The binder covers a surface of gamma-aminobutyric acid receptor-associated protein (GABARAP) where strands run between helices. Hydrophobic side chains line this surface, interspersed with lysines, arginines and a few acidic residues. The binder is a nanobody, and residues are numbered sequentially along each chain, not by an antibody scheme.

Target sequence: MKWLYKEEHPFEKRRQEGEKIRKKYPDRVPVIVEKAAKARIGDLDKKKYLVPSDLTVGQFYFLIRKRIQLRPEDALFFFVNNVIPPTSATMGQLYQDHHEEDFFLYIAYSDESVYGA

Starting nanobody: QVQLVETGGGLVQTGGSLRLSCKASGRTSDLILSGWFRQAPGKERDFVAKIFWKDGITTYADSVKGRFTISRDNASNMVYLLMNNLKPEDTAVYYCAATALPTLDSYEPSDYDYWGQGTQVTVSS

Predicted structure:
């Protein structure tokens, strides 16, 4: 996936920011959330989040649905490394397993259960 | 549903002090971050201070560091802003704000979900 955050910010600046955040807030994880390239779904006005480590993926999913004002019948799927994460995992577990070298966890969202071709 | 109500504004002379209070009610258990913003006449709503409910970590705008103190009381669902050494440029409507999902920076009004109606602070010379 092509991440707007990475296009707008050089790796060294992202890494410095992510490392600083992890040191300042050890019980939080920095997360980038962006719409998948061809998804037909509402936009988020912000892409960088500071998420409690003990928040479940399911709880985070619910908060993001509210932020993009989805109706109950609208589909929403998260992808981490092109795989849908389990809703019972915590955001801290997901971060530990999948954060990138810049110390950010990257999550794509889409209205379809299949990530890009 | 969260309601925020500010109190404690008023008229004060330069060098004086005021303490603003913000009472949170409703579904407050989900709140993670609260803060204060201010809006001077003809200006945008600017960040003043923020505090995390769980661990009390604070952040301040440079213009108020050393003069203002944000604090919270988890038991009463109160957030406070103690303003010392007030200056005429501190004159503004002060707003309490809160969110259940902080953004990384949380310095912009759009980063907060809930807002009070504001309380006027006027600092006379």
């Amino acid at each position: 996936m092509k991440w707007l955050y990475k296009e707008e910010h050089p790796f060294e600046k992202r890494r410095q920011e992510g490392e600083k955040i992890r040191k300042k807030y050890p019980d939080r994880v920095p997360v980038i959330v962006e719409k998948a390239a061809k998804a037909r779904i509402g936009d988020l006005d912000k892409k960088k989040y500071l998420v409690p480590s003990d928040l479940t993926v399911g709880q985070f999913y619910f908060l993001i649905r509210k932020r993009i004002q989805l109706r109950p019948e609208d589909a929403l799927f998260f992808f981490v490394n092109n795989v849908i994460p389990p809703t019972s995992a915590t955001m801290g577990q997901l971060y530990q397993d999948h954060h990138e070298e810049d110390f950010f966890l990257y999550i794509a969202y889409s209205d379809e259960s299949v990530y890009g071709a | 549903q969260v309601q925020l109500v500010e109190t404690g504004g008023g008229l004060v002379q330069t060098g004086g002090s005021l303490r603003l209070s913000c009472k949170a009610s409703g579904r407050t258990s989900d709140l993670i971050l609260s803060g204060w913003f201010r809006q001077a006449p003809g200006k945008e709503r600017d960040f003043v201070a923020k505090i995390f409910w769980k661990d009390g970590i604070t952040t301040y705008a440079d213009s108020v560091k050393g003069r203002f103190t944000i604090s919270r009381d988890n038991a009463s669902n109160m957030v406070y802003l103690l303003m010392n050494n007030l200056k005429p440029e501190d004159t503004a409507v002060y707003y309490c704000a809160a969110t259940a999902l902080p953004t990384l920076d949380s310095y912009e009004p759009s980063d907060y979900d809930y807002w009070g109606q504001g309380t006027q602070v006027t600092v006379s010379s």

All the structures and binding outcomes here come from computation, and none has been measured.

## Lysine to arginine at 54

The binder's Lys54, in CDR2, only grazes the target's Asp27, Arg28 and Asp54. What happens with K54R, which keeps the positive charge but spreads it over a broader group?

The modelled interaction stays about the same, and the change is not kept. The arginine forms a salt bridge with the target's Asp54, so a new charge pair does not necessarily bring a gain.

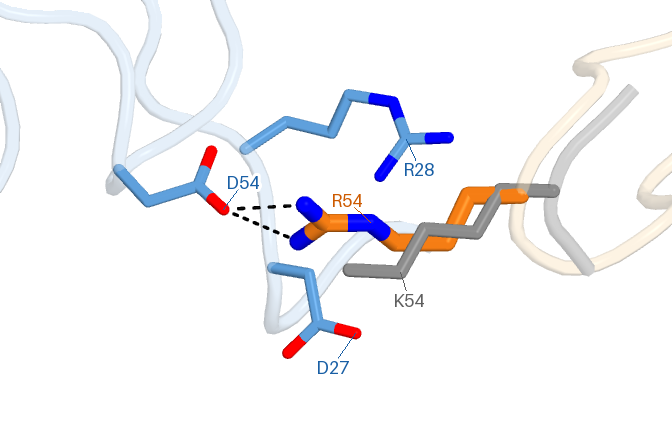
K54R, with the old side chain in gray, the new one in orange and the target's Asp27, Arg28 and Asp54 in blue. Dashes in these pictures mark polar contacts in a single prediction; the description keeps to bonds found in a majority of the models.

## Aspartate to arginine at 55

Next door in CDR2, Asp55 makes a salt bridge with the target's Arg28. How does the charge reversal D55R fare?

This design is predicted to bind much more weakly, so Asp55 stays. No reliable structure of the complex emerges, but the likely cause is that attraction to Arg28 becomes repulsion.

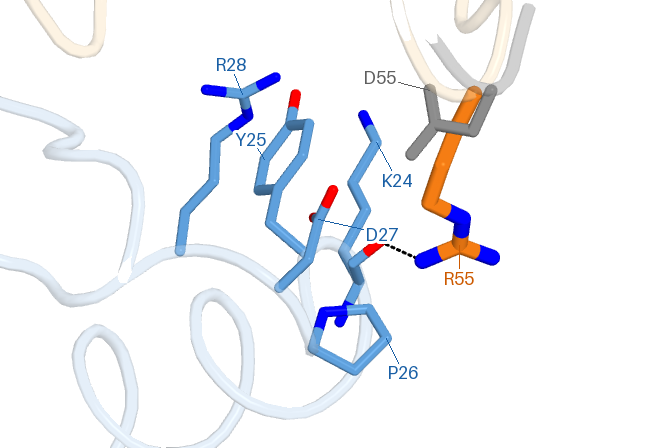
D55R beside the target's stretch from Lys24 to Arg28.

## Positions 103 and 108 together

In CDR3, Thr103 rests against the target's Lys46 and Tyr49, while Glu108 just reaches that same lysine. What if both grow, through T103R and E108W?

The modelled interaction gets much weaker, and both changes are dropped. The binder cannot be placed with confidence. Adding a positive charge and removing a negative one near Lys46 may be unfavorable, as may the extra bulk, but neither change can be blamed alone.

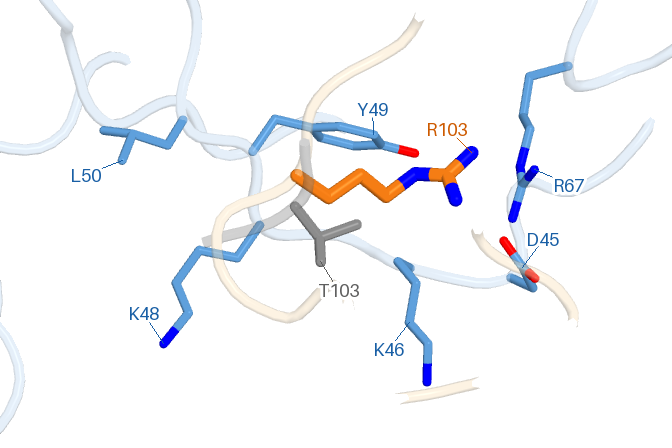
T103R, with target residues including Lys46, Lys48, Tyr49 and Arg67.

## Isoleucine to tyrosine at 57

Ile57 in CDR2 lies against the target's Tyr25. What comes of I57Y, which offers that ring an aromatic neighbor?

The design is expected to be a weaker binder and is set aside. Its arrangement on the target is uncertain, so we can only infer that compact isoleucine fits here better than a longer, more polar ring.

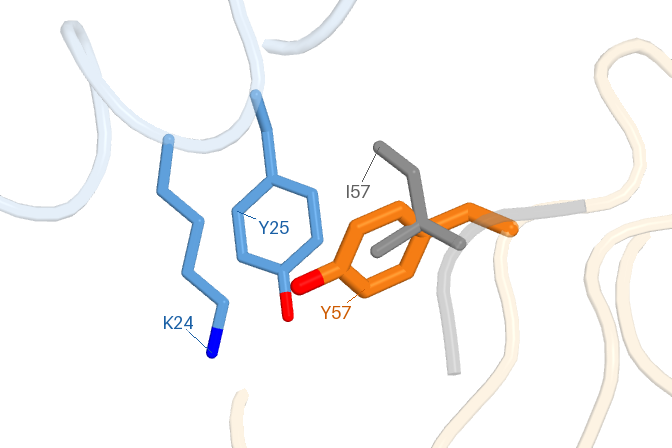
I57Y next to the target's Lys24 and Tyr25.

## Proline to tyrosine at 102

The backbone of Pro102 in CDR3 hydrogen-bonds to the backbone of the target's Leu50. Does swapping the side chain, as P102Y does, make a difference?

The design is predicted to bind more weakly, and proline remains. There is no dependable picture of the new contacts. Proline's ring restricts the backbone, which may hold the loop in a shape suited to pairing with the target's strand.

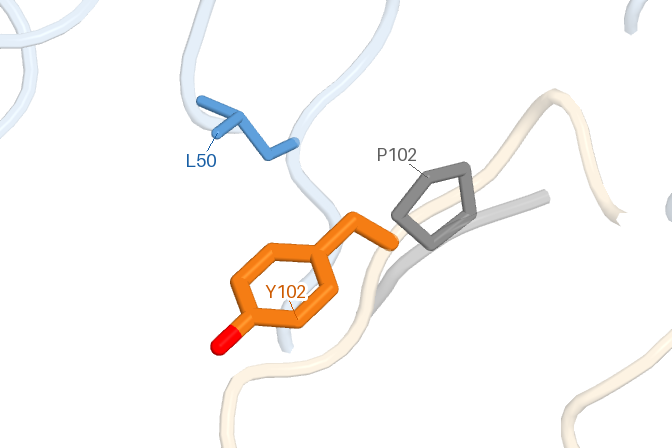
P102Y alongside the target's Leu50.

## Tyrosine to glutamate at 107

Tyr107 in CDR3 has no lasting contact with the target. What should we expect from Y107E, which trades its ring for an acid?

The modelled interaction gets stronger, and Y107E enters the working design. Glu107 has no lasting contact either, so contacts do not explain the gain. A longer-range attraction to the target's basic residues is one possibility.

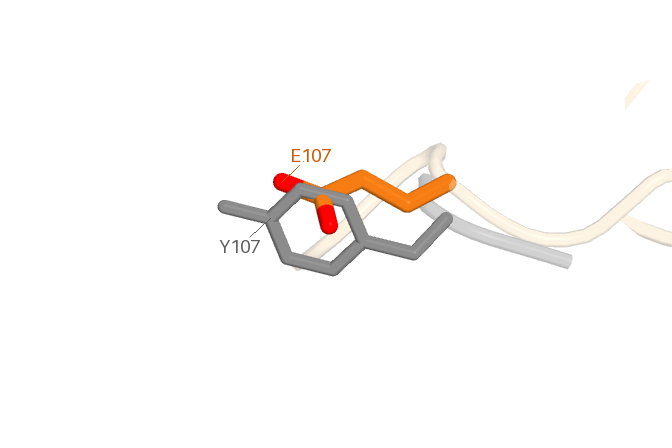
Y107E, with no target residue near enough to be drawn.

## Alanine to glutamate at 100

Ala100, also in CDR3, lightly brushes the target's Leu63. How does a longer, charged side chain, A100E, suit this spot?

This design is predicted to bind more tightly, so A100E joins Y107E in the working design. Glu100 forms a salt bridge with Lys66 on the target's helix. It probably helps by reaching a charge that alanine cannot engage.

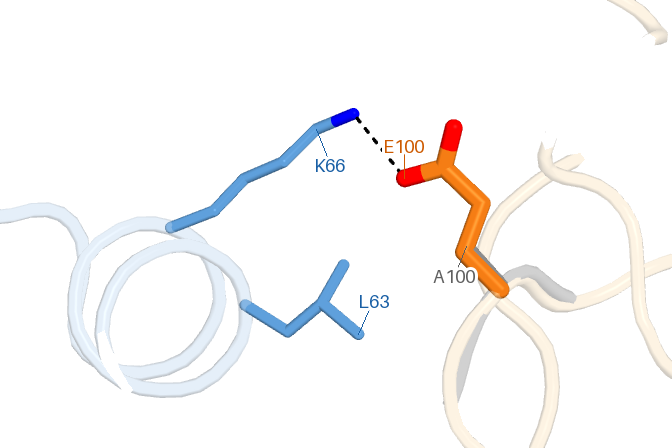
A100E with the target's Leu63 and Lys66.

## Isoleucine to tryptophan at 32

Ile32 in CDR1 sits against the target's Pro52. What does the much larger hydrophobic side chain of I32W do there?

The result is expected to be a much weaker binder, and it is discarded. Trp32 touches the target's Leu55 and Leu63 as well as Pro52, but the binder's Tyr114 loses a hydrogen bond to the target's Lys66. The rigid ring may shift how the binder sits, so touching more of the target need not mean fitting it better.

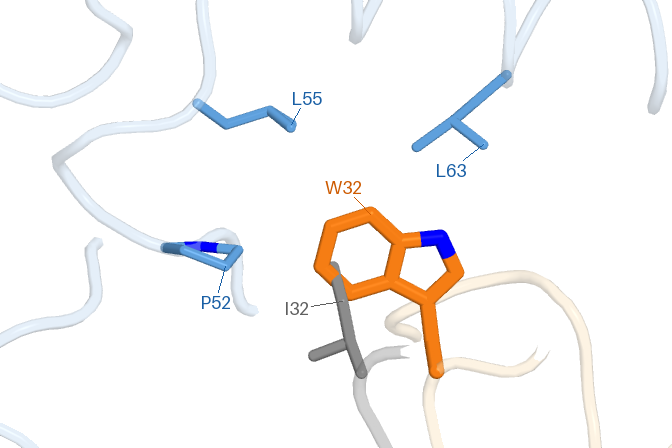
I32W among the target's Pro52, Leu55 and Leu63.

## Leucine to alanine at 104

Leu104 in CDR3 nestles among the target's Glu17, Ile21, Pro30, Lys48, Leu50 and Phe104, and shares a backbone hydrogen bond with Lys48. What follows when L104A trims it to a methyl group?

The modelled interaction gets weaker, so leucine stays. Ala104 keeps the backbone bond but lies against only Lys48. Elsewhere, the binder's Thr59 gains a hydrogen bond to the target's Lys24, and its Tyr114 loses the one to Lys66. The likely cost is a largely hydrophobic pocket left empty.

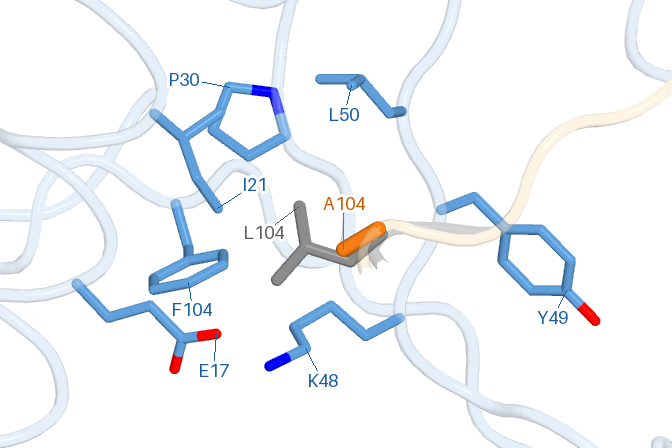
L104A amid target residues including Ile21, Pro30, Lys48, Leu50 and Phe104.

## Leucine to aspartate at 104

The target residues around the binder's Leu104 include two charged ones, Lys48 and Glu17. What about L104D, which puts an acid among them?

This design is predicted to bind much more weakly and is not kept. Asp104 retains the backbone bond and makes a salt bridge with Lys48, but gives up the hydrophobic contacts. It also lies near the negative Glu17, although the binder's Asp105 no longer does. A charge in this pocket appears to cost more than the gap alanine leaves.

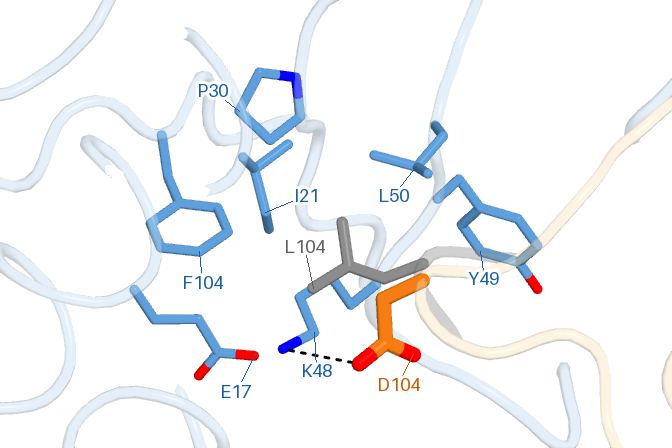
L104D with target residues including Glu17, Ile21, Lys48 and Leu50.

## Phenylalanine to tryptophan at 52

Back in CDR2, Phe52 leans on the target's Tyr25 and Arg28. How does the larger ring of F52W fare?

The design is expected to be a stronger binder, and F52W is carried forward. Trp52 keeps both contacts and reaches the target's Leu50, which phenylalanine touches in the starting design but not in the one just before this change. The broader ring plausibly spans this patch more fully.

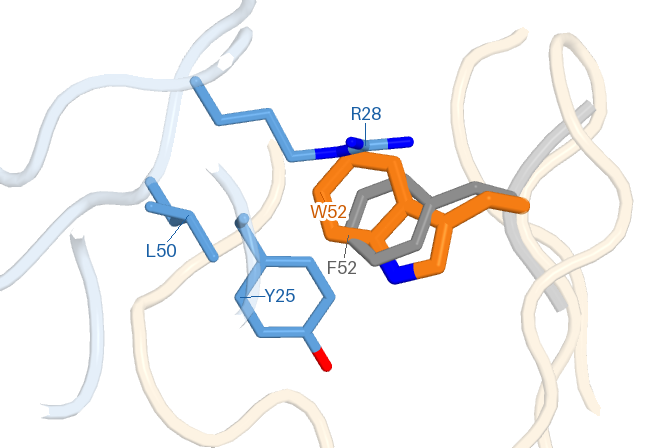
F52W against the target's Tyr25, Arg28 and Leu50.

## Positions 32 and 105 together

The binder's Ile32 touches the target's Pro52. Asp105 in CDR3, paired with the target's Lys48 at the start, now simply lies near the target's Glu17. What do I32M and D105S do together?

The modelled interaction gets stronger, and both enter the working design. Met32 still rests on Pro52, Ser105 has no persistent contact, and the binder's Leu104 regains contact with the target's Pro30. Relief of repulsion from Glu17 may help, as may methionine's flexibility, but the two effects cannot be separated.

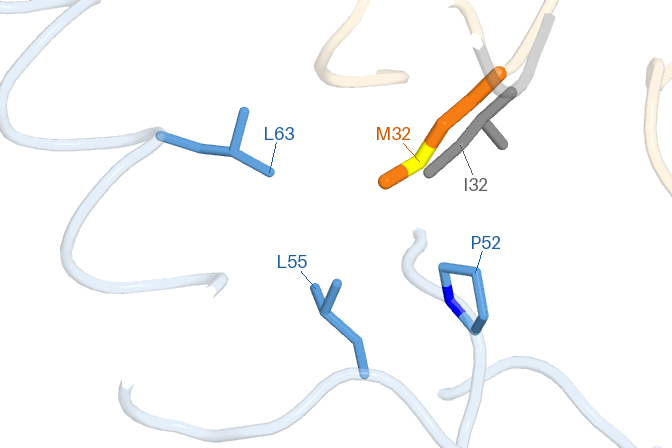
I32M near the target's Pro52, Leu55 and Leu63.

## Positions 55 and 102 together

The binder's Asp55 pairs with the target's Arg28 while lying near its Asp27, and the binder's Pro102 bonds to the backbone of Leu50. What if D55E lengthens the acid and P102I replaces the ring with a branched chain?

The design is predicted to bind much more weakly, so neither change stays. The salt bridge and backbone bond both survive, and the binder's Glu108 gains a salt bridge with the target's Lys46. However, the binder's Leu104 loses contact with the target's Pro30 and Phe104, and its Thr59 loses the bond to Lys24. The loops seem to settle differently, though either change could be responsible.

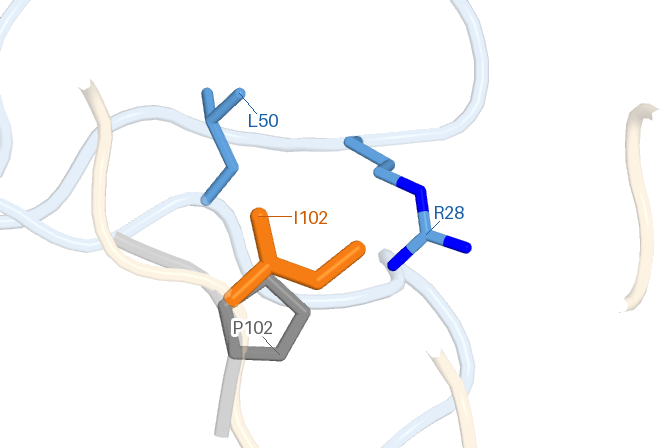
P102I with the target's Arg28 and Leu50.

## Lysine to asparagine at 54

In the working design, the binder's Lys54 now forms a salt bridge with the target's Asp54. What happens when K54N removes the charge?

Predicted binding is essentially unchanged, and lysine is retained. Asn54 hydrogen-bonds to the target's Arg28 instead. Taken with K54R, this suggests a position that accepts several polar side chains.

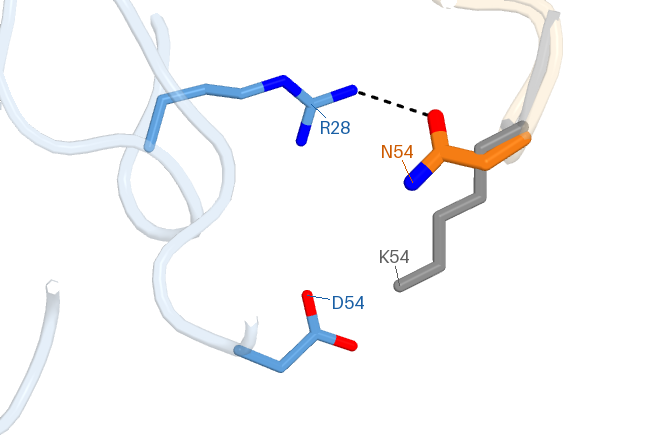
K54N with the target's Arg28 and Asp54.

## Proline to leucine at 102

The binder's Pro102 still makes its backbone bond to the target's Leu50. How does P102L, a single nonpolar change, turn out?

The modelled interaction gets much weaker, and the working design keeps proline. No trustworthy arrangement of the complex is found. Every design that replaces this proline fares poorly, which points to a role in shaping the loop.

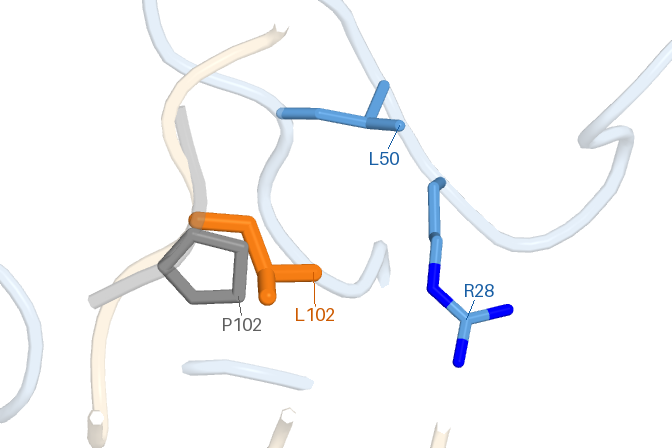
P102L beside the target's Arg28 and Leu50.

## Aspartate to asparagine at 55

The binder's Asp55 has both an opposite charge and a like charge nearby, the target's Arg28 and Asp27. Where does the balance fall with D55N, similar in shape but neutral?

This design is expected to be a weaker binder, so aspartate stays. Asn55 only skims the two residues. The lost salt bridge apparently outweighs any relief from repulsion.

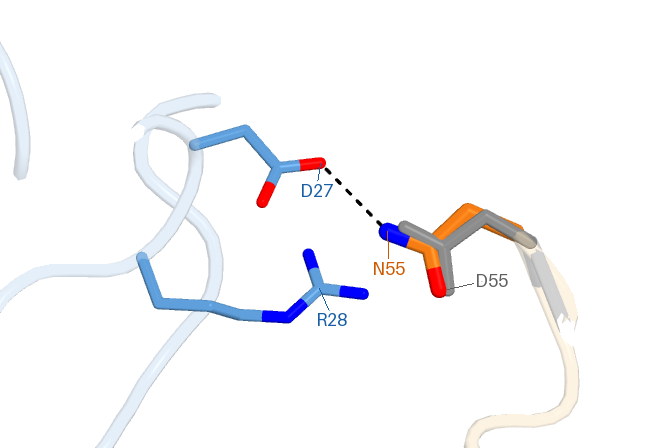
D55N next to the target's Asp27 and Arg28.

## What this target wants

The best design overall carries I32M, F52W, A100E, D105S and Y107E, and it is predicted to bind much more tightly than the starting nanobody.

Final sequence: QVQLVETGGGLVQTGGSLRLSCKASGRTSDLMLSGWFRQAPGKERDFVAKIWWKDGITTYADSVKGRFTISRDNASNMVYLLMNNLKPEDTAVYYCAATELPTLSSEEPSDYDYWGQGTQVTVSS

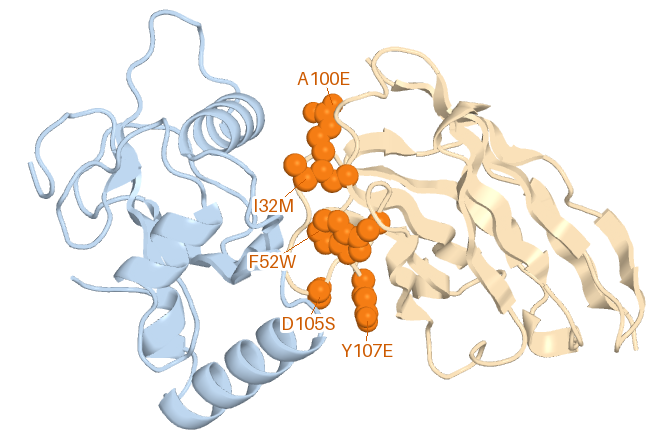
The whole final complex, with the target in pale blue, the binder in pale orange and the side chains that differ from the start as orange spheres.

The predictions favor a CDR3 that pairs its backbone with the target's strand at Lys48 and Leu50, with proline at binder position 102 and leucine filling the pocket at 104. Alongside them, the binder's Leu101, never varied here, lies against the target's Tyr49, Phe60, Leu63 and Arg67. In CDR2 they favor tryptophan at 52 and isoleucine at 57, both on the target's Tyr25.

Around this core, they favor acids facing the target's positive charges: Asp55 for Arg28 and Glu100 for Lys66, with the unchanged Asp111 and Asp113 meeting Lys46 and Arg67. Glutamate at binder position 107 helps without a steady contact, methionine at 32 and serine at 105 help as a pair, and position 54 tolerates the polar alternatives tried.

The predictions argue against shrinking or charging the binder's Leu104, replacing Pro102, removing the negative charge at 55, placing large rings at 32 or 57, and combining arginine at 103 with tryptophan at 108.